Biochemist: The target is a RelE/ParE family plasmid stabilization system protein from Capnocytophaga.

Target sequence: MEVNWTNEAIESLRETLSYWSERNHSDVYSNKIIDEVESIETFLKEKPTQLSRFIEKIKLYKILIMKGKFALYYDFIEEENVIIIKFFRSTKQKPIGE

Starting antibody Fv: VH: QVQLVQSGAEVKKPGSSVKVSCKASGYYFKVNPVSWVRQAPGQGLEYLGYIDPSNDKTNYNEKFKGRVTITADKSTSTAYMELSSLRSEDTAVYYCARIRKGMFNLSPFDVWGQGTMVTVSS VL: DVVMTQSPLSLPVTLGQPASISCRSSQSVEDDLGRNFLNWFQQRPGQSPRRLIYKASSRASGVPDRFSGSGSGTDFTLKISRVEAEDVGVYYCMQSNKLPYTFGQGTKLEIK

Modelled complex:
């Protein structure tokens, strides 16, 4: 199983990493976010729906990272054996489809 | 099994065009770009361009501007590269390669096709 | 265009000994987050290229751990800790930080 990212999700992650690195004058927090996203990608490949909430209105799964500070929204296309990360967002933003 | 399978070898005359196909299987074609790279006999590798099937956006190496067209057919999971106004210098093996869309943007050329020999001779 | 320069261009190595290939770029291949978009490929005789290393130091799936990449900015190195007969071929670095993507000239590794 592969994990792929949409252009929107990639750009959102990049913007978040740049924001925190610049704000903190350090890459430490940004690298921690990266490490957790990598861990979640590995976890989802093995258990694609186990720890996620399904959002009916948008037909996407949602999983929280960084102690609930960020959310990944993804599609799991079982017949294609793929996970597609569609959105990456701060949980201070309005939730998508809720 | 992630695979890229290319069309067969071609012999072309100068001034003509060639269109090489690249059929993808074993992965989600619709979000992962396909790129084209060529290698003249005994020479190194040269990037031609890519297409992103998710939005049909392309990038072309300026060296080939106006001569290279890259397209994708999502219904058949097939990418195409067409090179026009062929010259003898265009004699090369043409490869397609996948660019995987991961969290850090593009992860280039993690899977390659078998190559298609294009010979341009009079 | 970013120019990639490899050295050496020819690398005869005794079986079981280490090998090292240098790649230099005319511009930094580092992004604004400090990530180096430098890739290494192996092309065995008569075969398509195969990715060995991406992001300067990350080993691609299925690549033996005797291959390692290092470096940052403009200076990069591919190392093979113990050369095996199957390692014969041409090795290319490629930058993927800026379009067009550009390759080094290649380094031909041979068993002497």
């Amino acid at each position: 199983m592969e994990v792929n990212w949409t252009n929107e999700a990639i750009e959102s992650l990049r913007e978040t990493l740049s924001y925190w690195s610049e704000r903190n004058h350090s890459d430490v927090y940004s690298n921690k976010i990266i490490d957790e996203v990598e861990s979640i990608e590995t976890f989802l490949k093995e258990k694609p729906t186990q720890l996620s909430r399904f959002i009916e209105k948008i037909k996407l799964y949602k999983i929280l990272i960084m102690k609930g500070k960020f959310a990944l929204y993804y599609d799991f296309i079982e017949e294609e054996n793929v996970i597609i990360i569609k959105f990456f967002r701060s949980t201070k933003q309005k939730p998508i489809g809720e | 099994q992630v695979q890229l399978v290319q069309s067969g070898a071609e012999v072309k005359k100068p001034g003509s065009s060639v269109k090489v196909s690249c059929k993808a299987s074993g992965y989600y074609f619709k979000v992962n770009p396909v790129s084209w790279v060529r290698q003249a006999p005994g020479q190194g590798l040269e990037y031609l361009g890519y297409i992103d099937p998710s939005n049909d956006k392309t990038n072309y190496n300026e060296k080939f501007k106006g001569r290279v067209t890259i397209t994708a057919d999502k219904s058949t999971s097939t990418a195409y590269m067409e090179l026009s106004s062929l010259r003898s210098e265009d004699t090369a093996v043409y490869y397609c390669a996948r660019i995987r869309k991961g969290m850090f943007n593009l992860s280039p050329f993690d899977v390659w096709g078998q190559g298609t020999m294009v010979t341009v001779s009079s | 265009d970013v120019v990639m320069t490899q050295s050496p261009l020819s690398l005869p190595v005794t079986l079981g000994q280490p090998a090292s290939i240098s790649c230099r770029s005319s511009q930094s291949v580092e992004d604004d987050l400090g990530r180096n978009f430098l890739n290494w490929f192996q092309q065995r005789p008569g075969q398509s290229p195969r990715r060995l290393i991406y992001k300067a130091s990350s080993r691609a799936s299925g690549v033996p751990d005797r291959f390692s990449g290092s470096g940052s900015g403009t200076d990069f190195t591919l190392k093979i800790s113990r050369v095996e007969a199957e390692d014969v071929g041409v090795y290319y670095c490629m930058q993927s930080n800026k379009l067009p993507y550009t390759f080094g000239q290649g380094t031909k590794l041979e068993i002497k």

All structures and binding outcomes here are computed predictions rather than measurements.

Numbering sequentially along each chain, what does VH V31I/R100K do?

Structural biologist: VH Val31 in CDR-H1 rests against target Asn4, and VH Arg100 in CDR-H3 hydrogen-bonds to the backbone of target Val3. The pair gives a predicted gain and becomes the running best. Ile31 also reaches target Thr6, while Lys100 gives up the hydrogen bond. Wider coverage of the target may help, but neither swap can be credited alone.

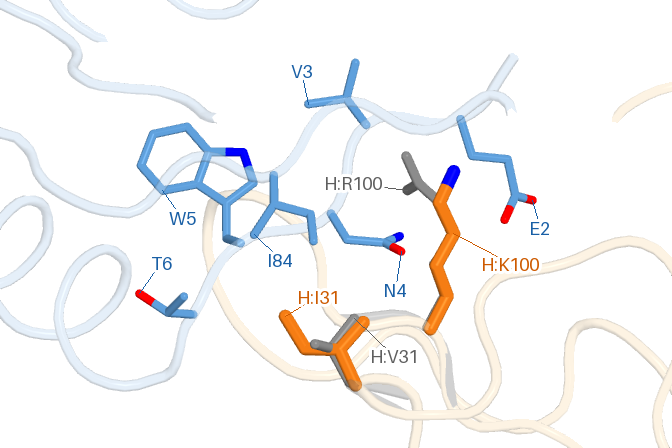
VH V31I/R100K near target Glu2 through Thr6, with old side chains gray, new ones orange and target residues blue. These views use one predicted model apiece and draw its polar contacts as dashes; the text counts only contacts that most of the models share.

Biochemist: What about VH Y27N/F104Y?

Structural biologist: Tyr27 grazes target Glu2, and Phe104 lies against target Ile34. The predicted loss is large, so both swaps are dropped. Asn27 has no lasting contact, while Tyr104 adds target Leu13. A hydroxyl may suit that hydrophobic patch poorly, or Tyr27 may support its loop.

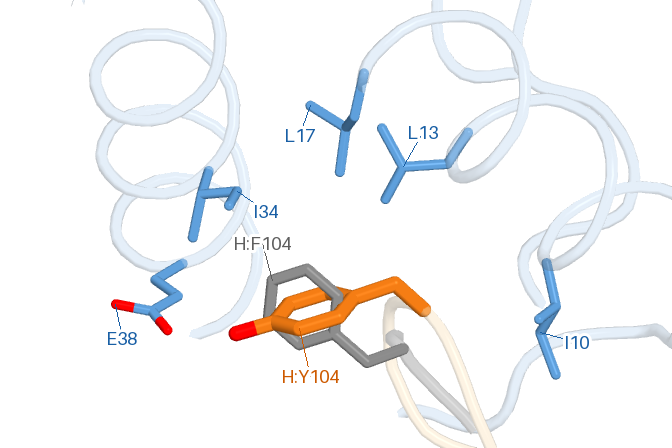
VH F104Y with target Leu13, Leu17 and Ile34.

Biochemist: And VH I31W?

Structural biologist: Ile31 covers target Asn4 and Thr6. Tryptophan is predicted to diminish binding sharply, so isoleucine stays. The ring keeps both contacts and adds target Ile84, which leaves the loss unexplained, though its bulk may strain the fit.

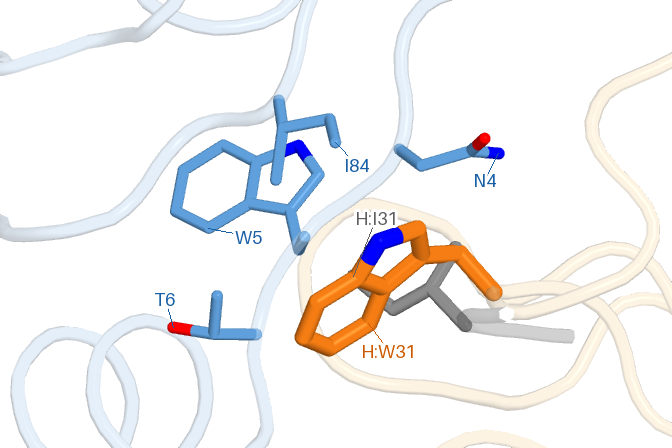
VH I31W beside target Asn4, Thr6 and Ile84.

Biochemist: How does VH K101R fare?

Structural biologist: Lys101 pairs backbone to backbone with target Trp5, hydrogen-bonds to target Asn7, and leans on both and on Ile10. Predicted binding is about the same, and lysine stays. Arginine keeps those hydrogen bonds, adds one involving target Asn4 and reaches Thr6. Either long, positive side chain seems to fit.

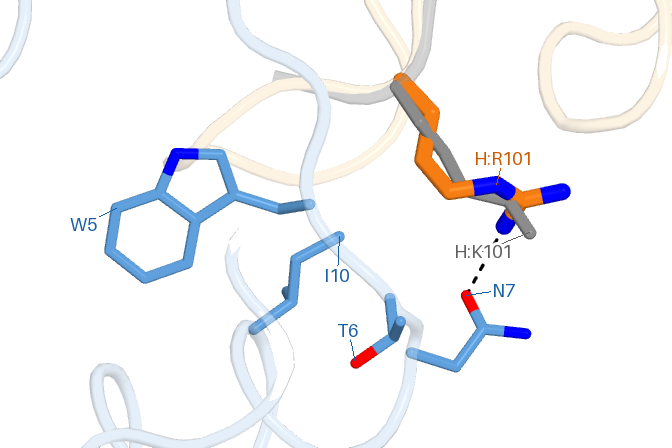
VH K101R among target Trp5, Thr6, Asn7 and Ile10.

Biochemist: What happens with VH Y28W?

Structural biologist: Tyr28 nestles against target Ile77, Glu80, Val82 and Ile84. This design is expected to be a much weaker binder and is set aside. Tryptophan retains only Ile77 and Ile84, suggesting that the larger ring cannot settle across the whole patch.

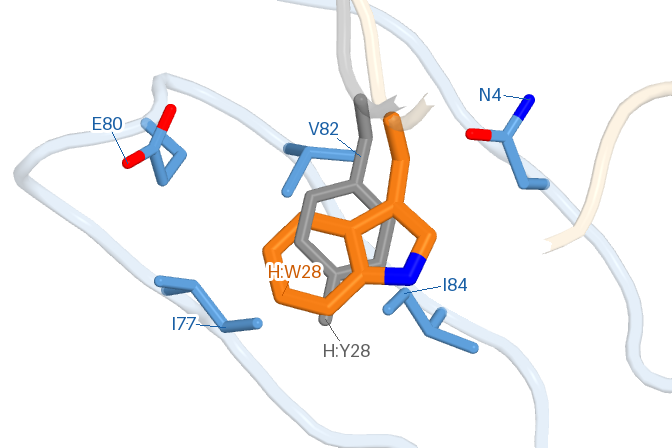
VH Y28W facing target Ile77, Glu80, Val82 and Ile84.

Biochemist: And VH N32Y?

Structural biologist: Asn32 hydrogen-bonds to target Asn4. The swap brings a large predicted loss and is discarded. The modelled arrangement is too uncertain to assign tyrosine any contacts. Perhaps a ring has too little room here.

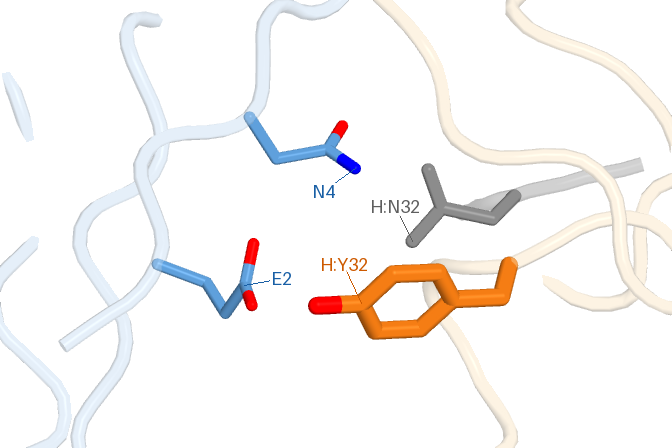
VH N32Y near target Glu2 and Asn4.

Biochemist: What does VH M103V do?

Structural biologist: Met103 spans target Trp5 on a strand and Leu13, Val37 and Glu38 on helices. Valine is predicted to diminish binding, so methionine remains. Only the Trp5 and Val37 contacts survive, probably because the short, branched side chain lacks reach.

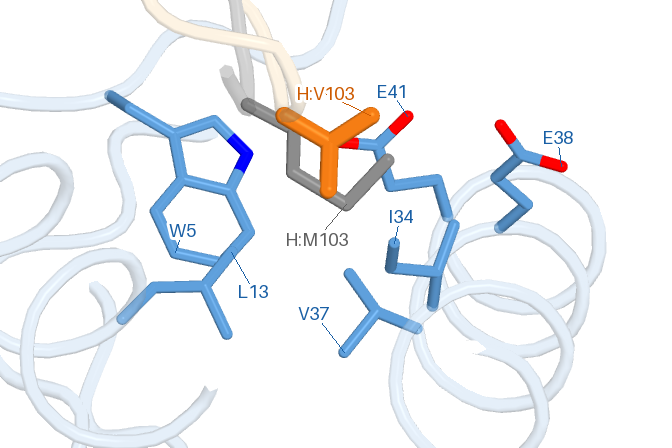
VH M103V among target Trp5, Leu13, Val37 and Glu38.

Biochemist: How about VH G102V?

Structural biologist: Gly102 only brushes target Trp5 and Ile10. Predicted binding holds level, and the running best stands. Valine is just as peripheral. Elsewhere, VH Lys100 gains a salt bridge to target Glu2 and VH Phe104 meets target Arg14, without evident net benefit.

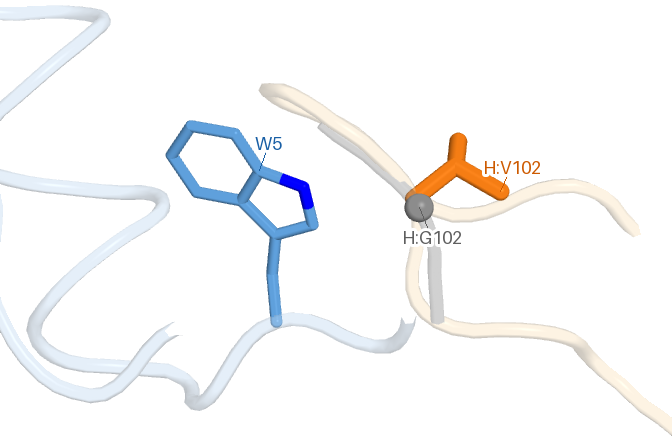
VH G102V beside target Trp5.

Biochemist: And VH G102T?

Structural biologist: This replaces the same glycine at the edge of target Trp5 and Ile10. It is predicted to boost binding and joins the running best. Threonine itself makes little contact, but VH Lys100 bridges to target Glu2, VH Met103 reaches target Ile34, and VH Phe104 meets target Glu38. VL Arg35 also no longer sits close to the like-charged target Arg14. Valine produces that salt bridge too, so the benefit may lie in how threonine shapes the loop.

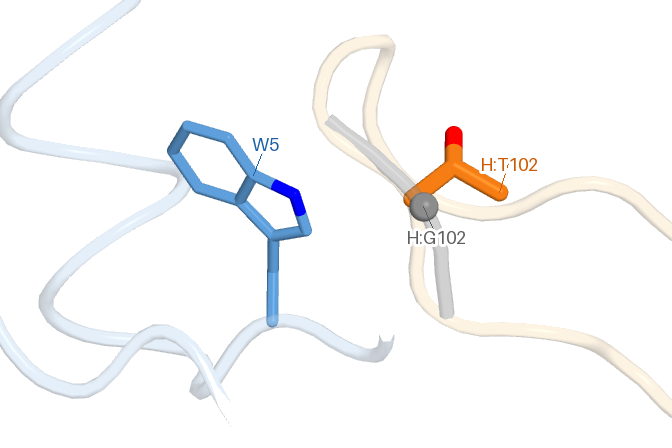
VH G102T next to target Trp5.

Biochemist: What comes of VH K101Q?

Structural biologist: Lys101 hydrogen-bonds to target Trp5 and Asn7 and lies along Ile10. A large predicted loss follows, so lysine is kept. Glutamine preserves both hydrogen bonds but loses Ile10, and the VL contacts around target Arg14 rearrange. Since arginine is tolerated, the position probably needs positive charge, contact with Ile10, or both.

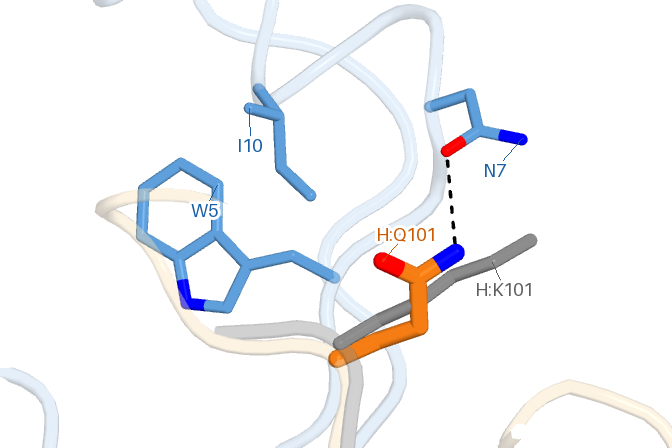
VH K101Q with target Trp5, Asn7 and Ile10.

Biochemist: What about VH N32W/R98Y?

Structural biologist: Asn32 hydrogen-bonds to target Asn4, and Arg98 forms a salt bridge with target Glu2. The design is expected to be a far weaker binder and is dropped. Neither ring can be placed reliably. Trading polar partners for bulky aromatics plausibly disrupts the fit, though the swaps' shares are unknown.

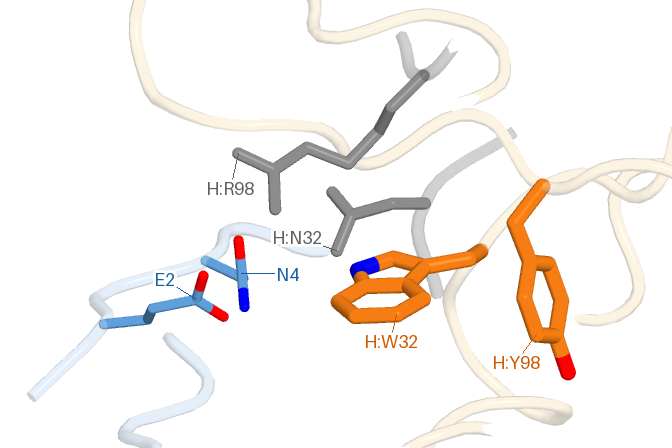
VH N32W/R98Y near target Glu2 and Asn4.

Biochemist: And VH N105G?

Structural biologist: Asn105 sits against target Ile10. Removing its side chain yields a predicted gain, making this the running best. Glycine hardly reaches Ile10, and VH Phe104 loses target Glu38, so the contacts offer no explanation. Glycine may allow a more relaxed backbone in CDR-H3.

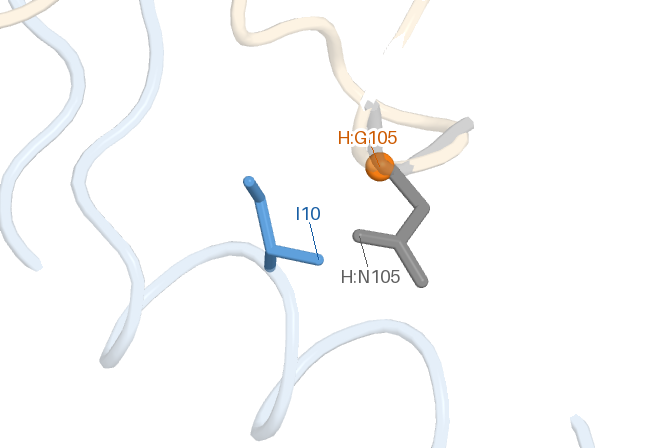
VH N105G beside target Ile10.

Biochemist: How does VH N32H/M103E turn out?

Structural biologist: Asn32 bonds to target Asn4, while Met103 contacts target Trp5, Leu13, Ile34, Val37 and Glu38. Together the swaps are predicted to diminish binding greatly, and neither is kept. His32 retains the hydrogen bond. Glu103 loses Leu13 and Ile34 and sits near target Glu38 and Glu41. Charge repulsion is a likely cause, although histidine may contribute.

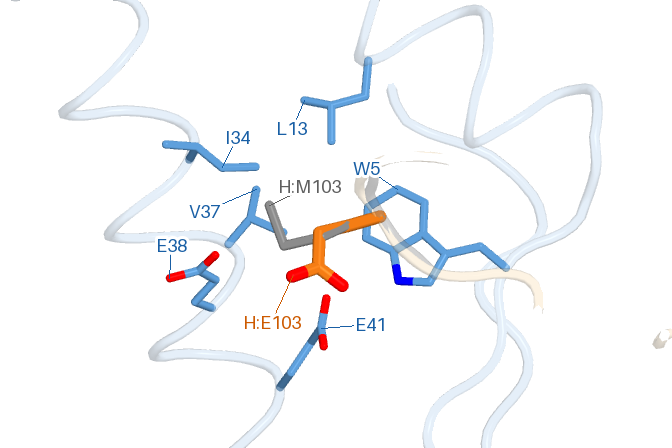
VH M103E among target Trp5, Val37, Glu38 and Glu41.

Biochemist: What does VH Y28F change?

Structural biologist: Tyr28 covers target Ile77, Glu80, Val82 and Ile84. The prediction is essentially unchanged, so tyrosine stays. Phenylalanine covers the same residues, implying that the ring matters more than its hydroxyl.

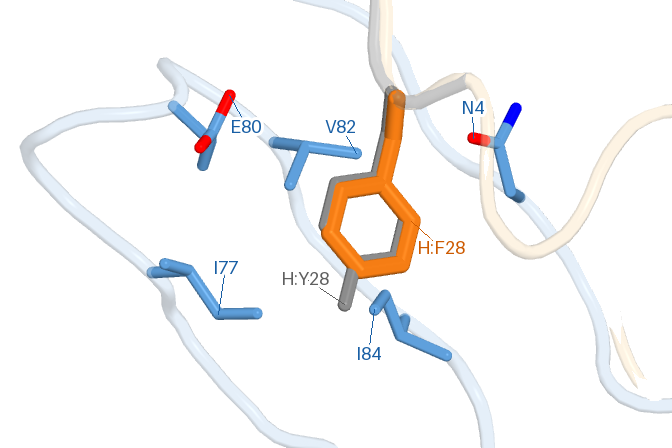
VH Y28F against target Ile77, Glu80, Val82 and Ile84.

Biochemist: And VH M103K?

Structural biologist: Met103 occupies the hydrophobic patch around target Trp5, bordered by Glu38. Lysine is expected to bind about equally well, and methionine is retained. It loses target Leu13 and Ile34 but keeps Trp5 and Val37 and forms salt bridges with Glu38 and Glu41. Those bridges may offset the lost packing, which valine and glutamate cannot do.

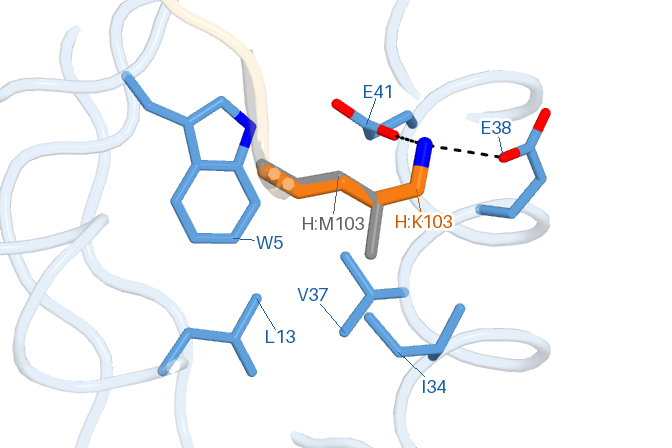
VH M103K with target Trp5, Val37, Glu38 and Glu41.

Biochemist: How about VH I31L?

Structural biologist: Ile31 touches target Asn4 and Thr6. No clear change is predicted, leaving the running best as it is. Leucine keeps only Asn4, so the Thr6 contact appears dispensable.

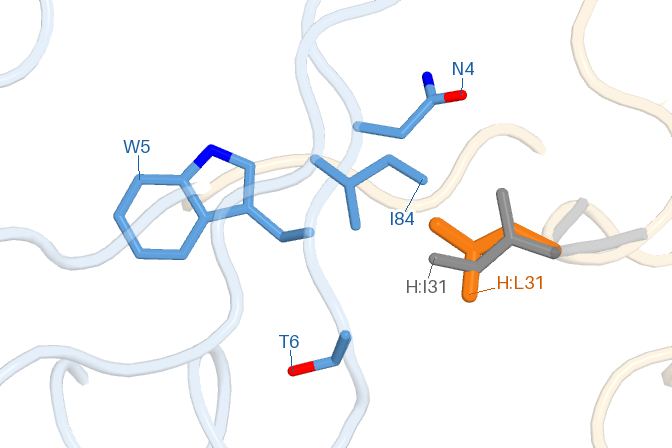
VH I31L near target Asn4 and Thr6.

Biochemist: What happens with VH D52N/R98P?

Structural biologist: Asp52 in CDR-H2 skims target Asn7, and Arg98 pairs with target Glu2. The result is a large predicted loss, and both swaps are rejected. Neither new residue holds a contact. VH Ile31 leaves target Asn4 and Thr6, while VH Val2 and Tyr27 meet target Glu2. The lost salt bridge or a proline-distorted loop could be responsible, but Asn52 cannot be excluded.

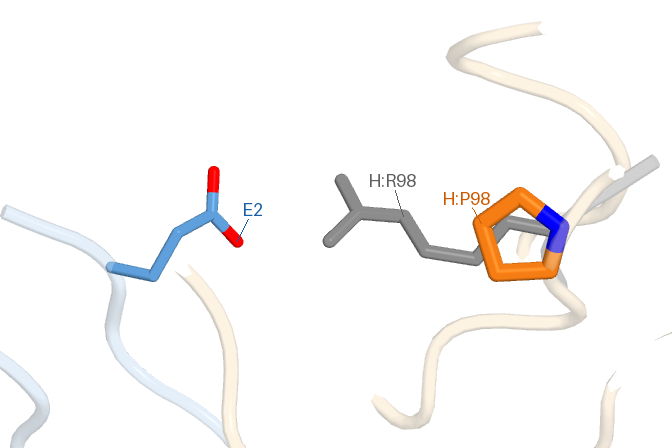
VH R98P beside target Glu2.

Biochemist: Which design is best overall?

Structural biologist: The one carrying VH V31I/R100K/G102T/N105G. It is expected to be a much stronger binder than the start, and its interface is modelled with confidence.

Its sequence: VH: QVQLVQSGAEVKKPGSSVKVSCKASGYYFKINPVSWVRQAPGQGLEYLGYIDPSNDKTNYNEKFKGRVTITADKSTSTAYMELSSLRSEDTAVYYCARIKKTMFGLSPFDVWGQGTMVTVSS VL: DVVMTQSPLSLPVTLGQPASISCRSSQSVEDDLGRNFLNWFQQRPGQSPRRLIYKASSRASGVPDRFSGSGSGTDFTLKISRVEAEDVGVYYCMQSNKLPYTFGQGTKLEIK

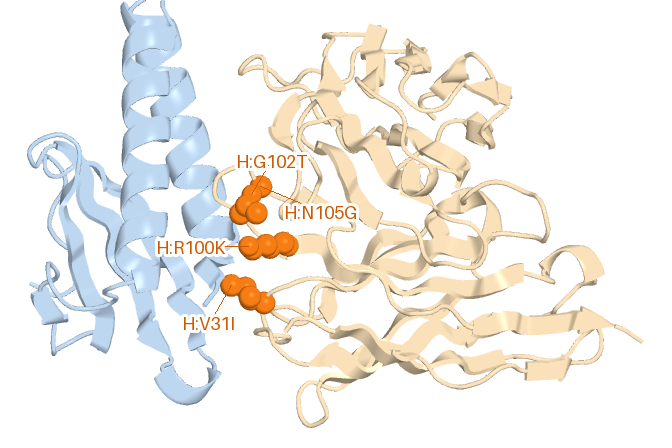
The whole final complex, with the target pale blue, the binder pale orange and side chains that differ from the start as orange spheres.

Biochemist: So what does this target want from a binder?

Structural biologist: The predictions favor an interface carried by CDR-H1 and CDR-H3. In CDR-H1, that means tyrosine or phenylalanine at VH 28 against the target's Ile77 and Ile84 patch, a medium aliphatic residue such as isoleucine or leucine at VH 31, and VH Asn32 bonded to target Asn4.

In CDR-H3, they favor VH Arg98 and Lys100 facing target Glu2, and lysine or arginine at VH 101 along target Trp5, Asn7 and Ile10. VH 103 suits a long side chain, either methionine for the hydrophobic patch or lysine for its acidic rim. VH Thr102 and Gly105 are preferred despite little contact, perhaps through loop shape. VH Phe104 on target Ile34 and VL Leu33 on target Arg14, Leu17 and Ser18 complete the modelled interface.

The predictions disfavor tryptophan at VH 28 or 31, tyrosine at VH 32, glutamine at VH 101 and valine at VH 103. An acidic residue at VH 103, tyrosine at VH 104 and replacing VH Arg98 also look risky, though that evidence comes only from paired swaps.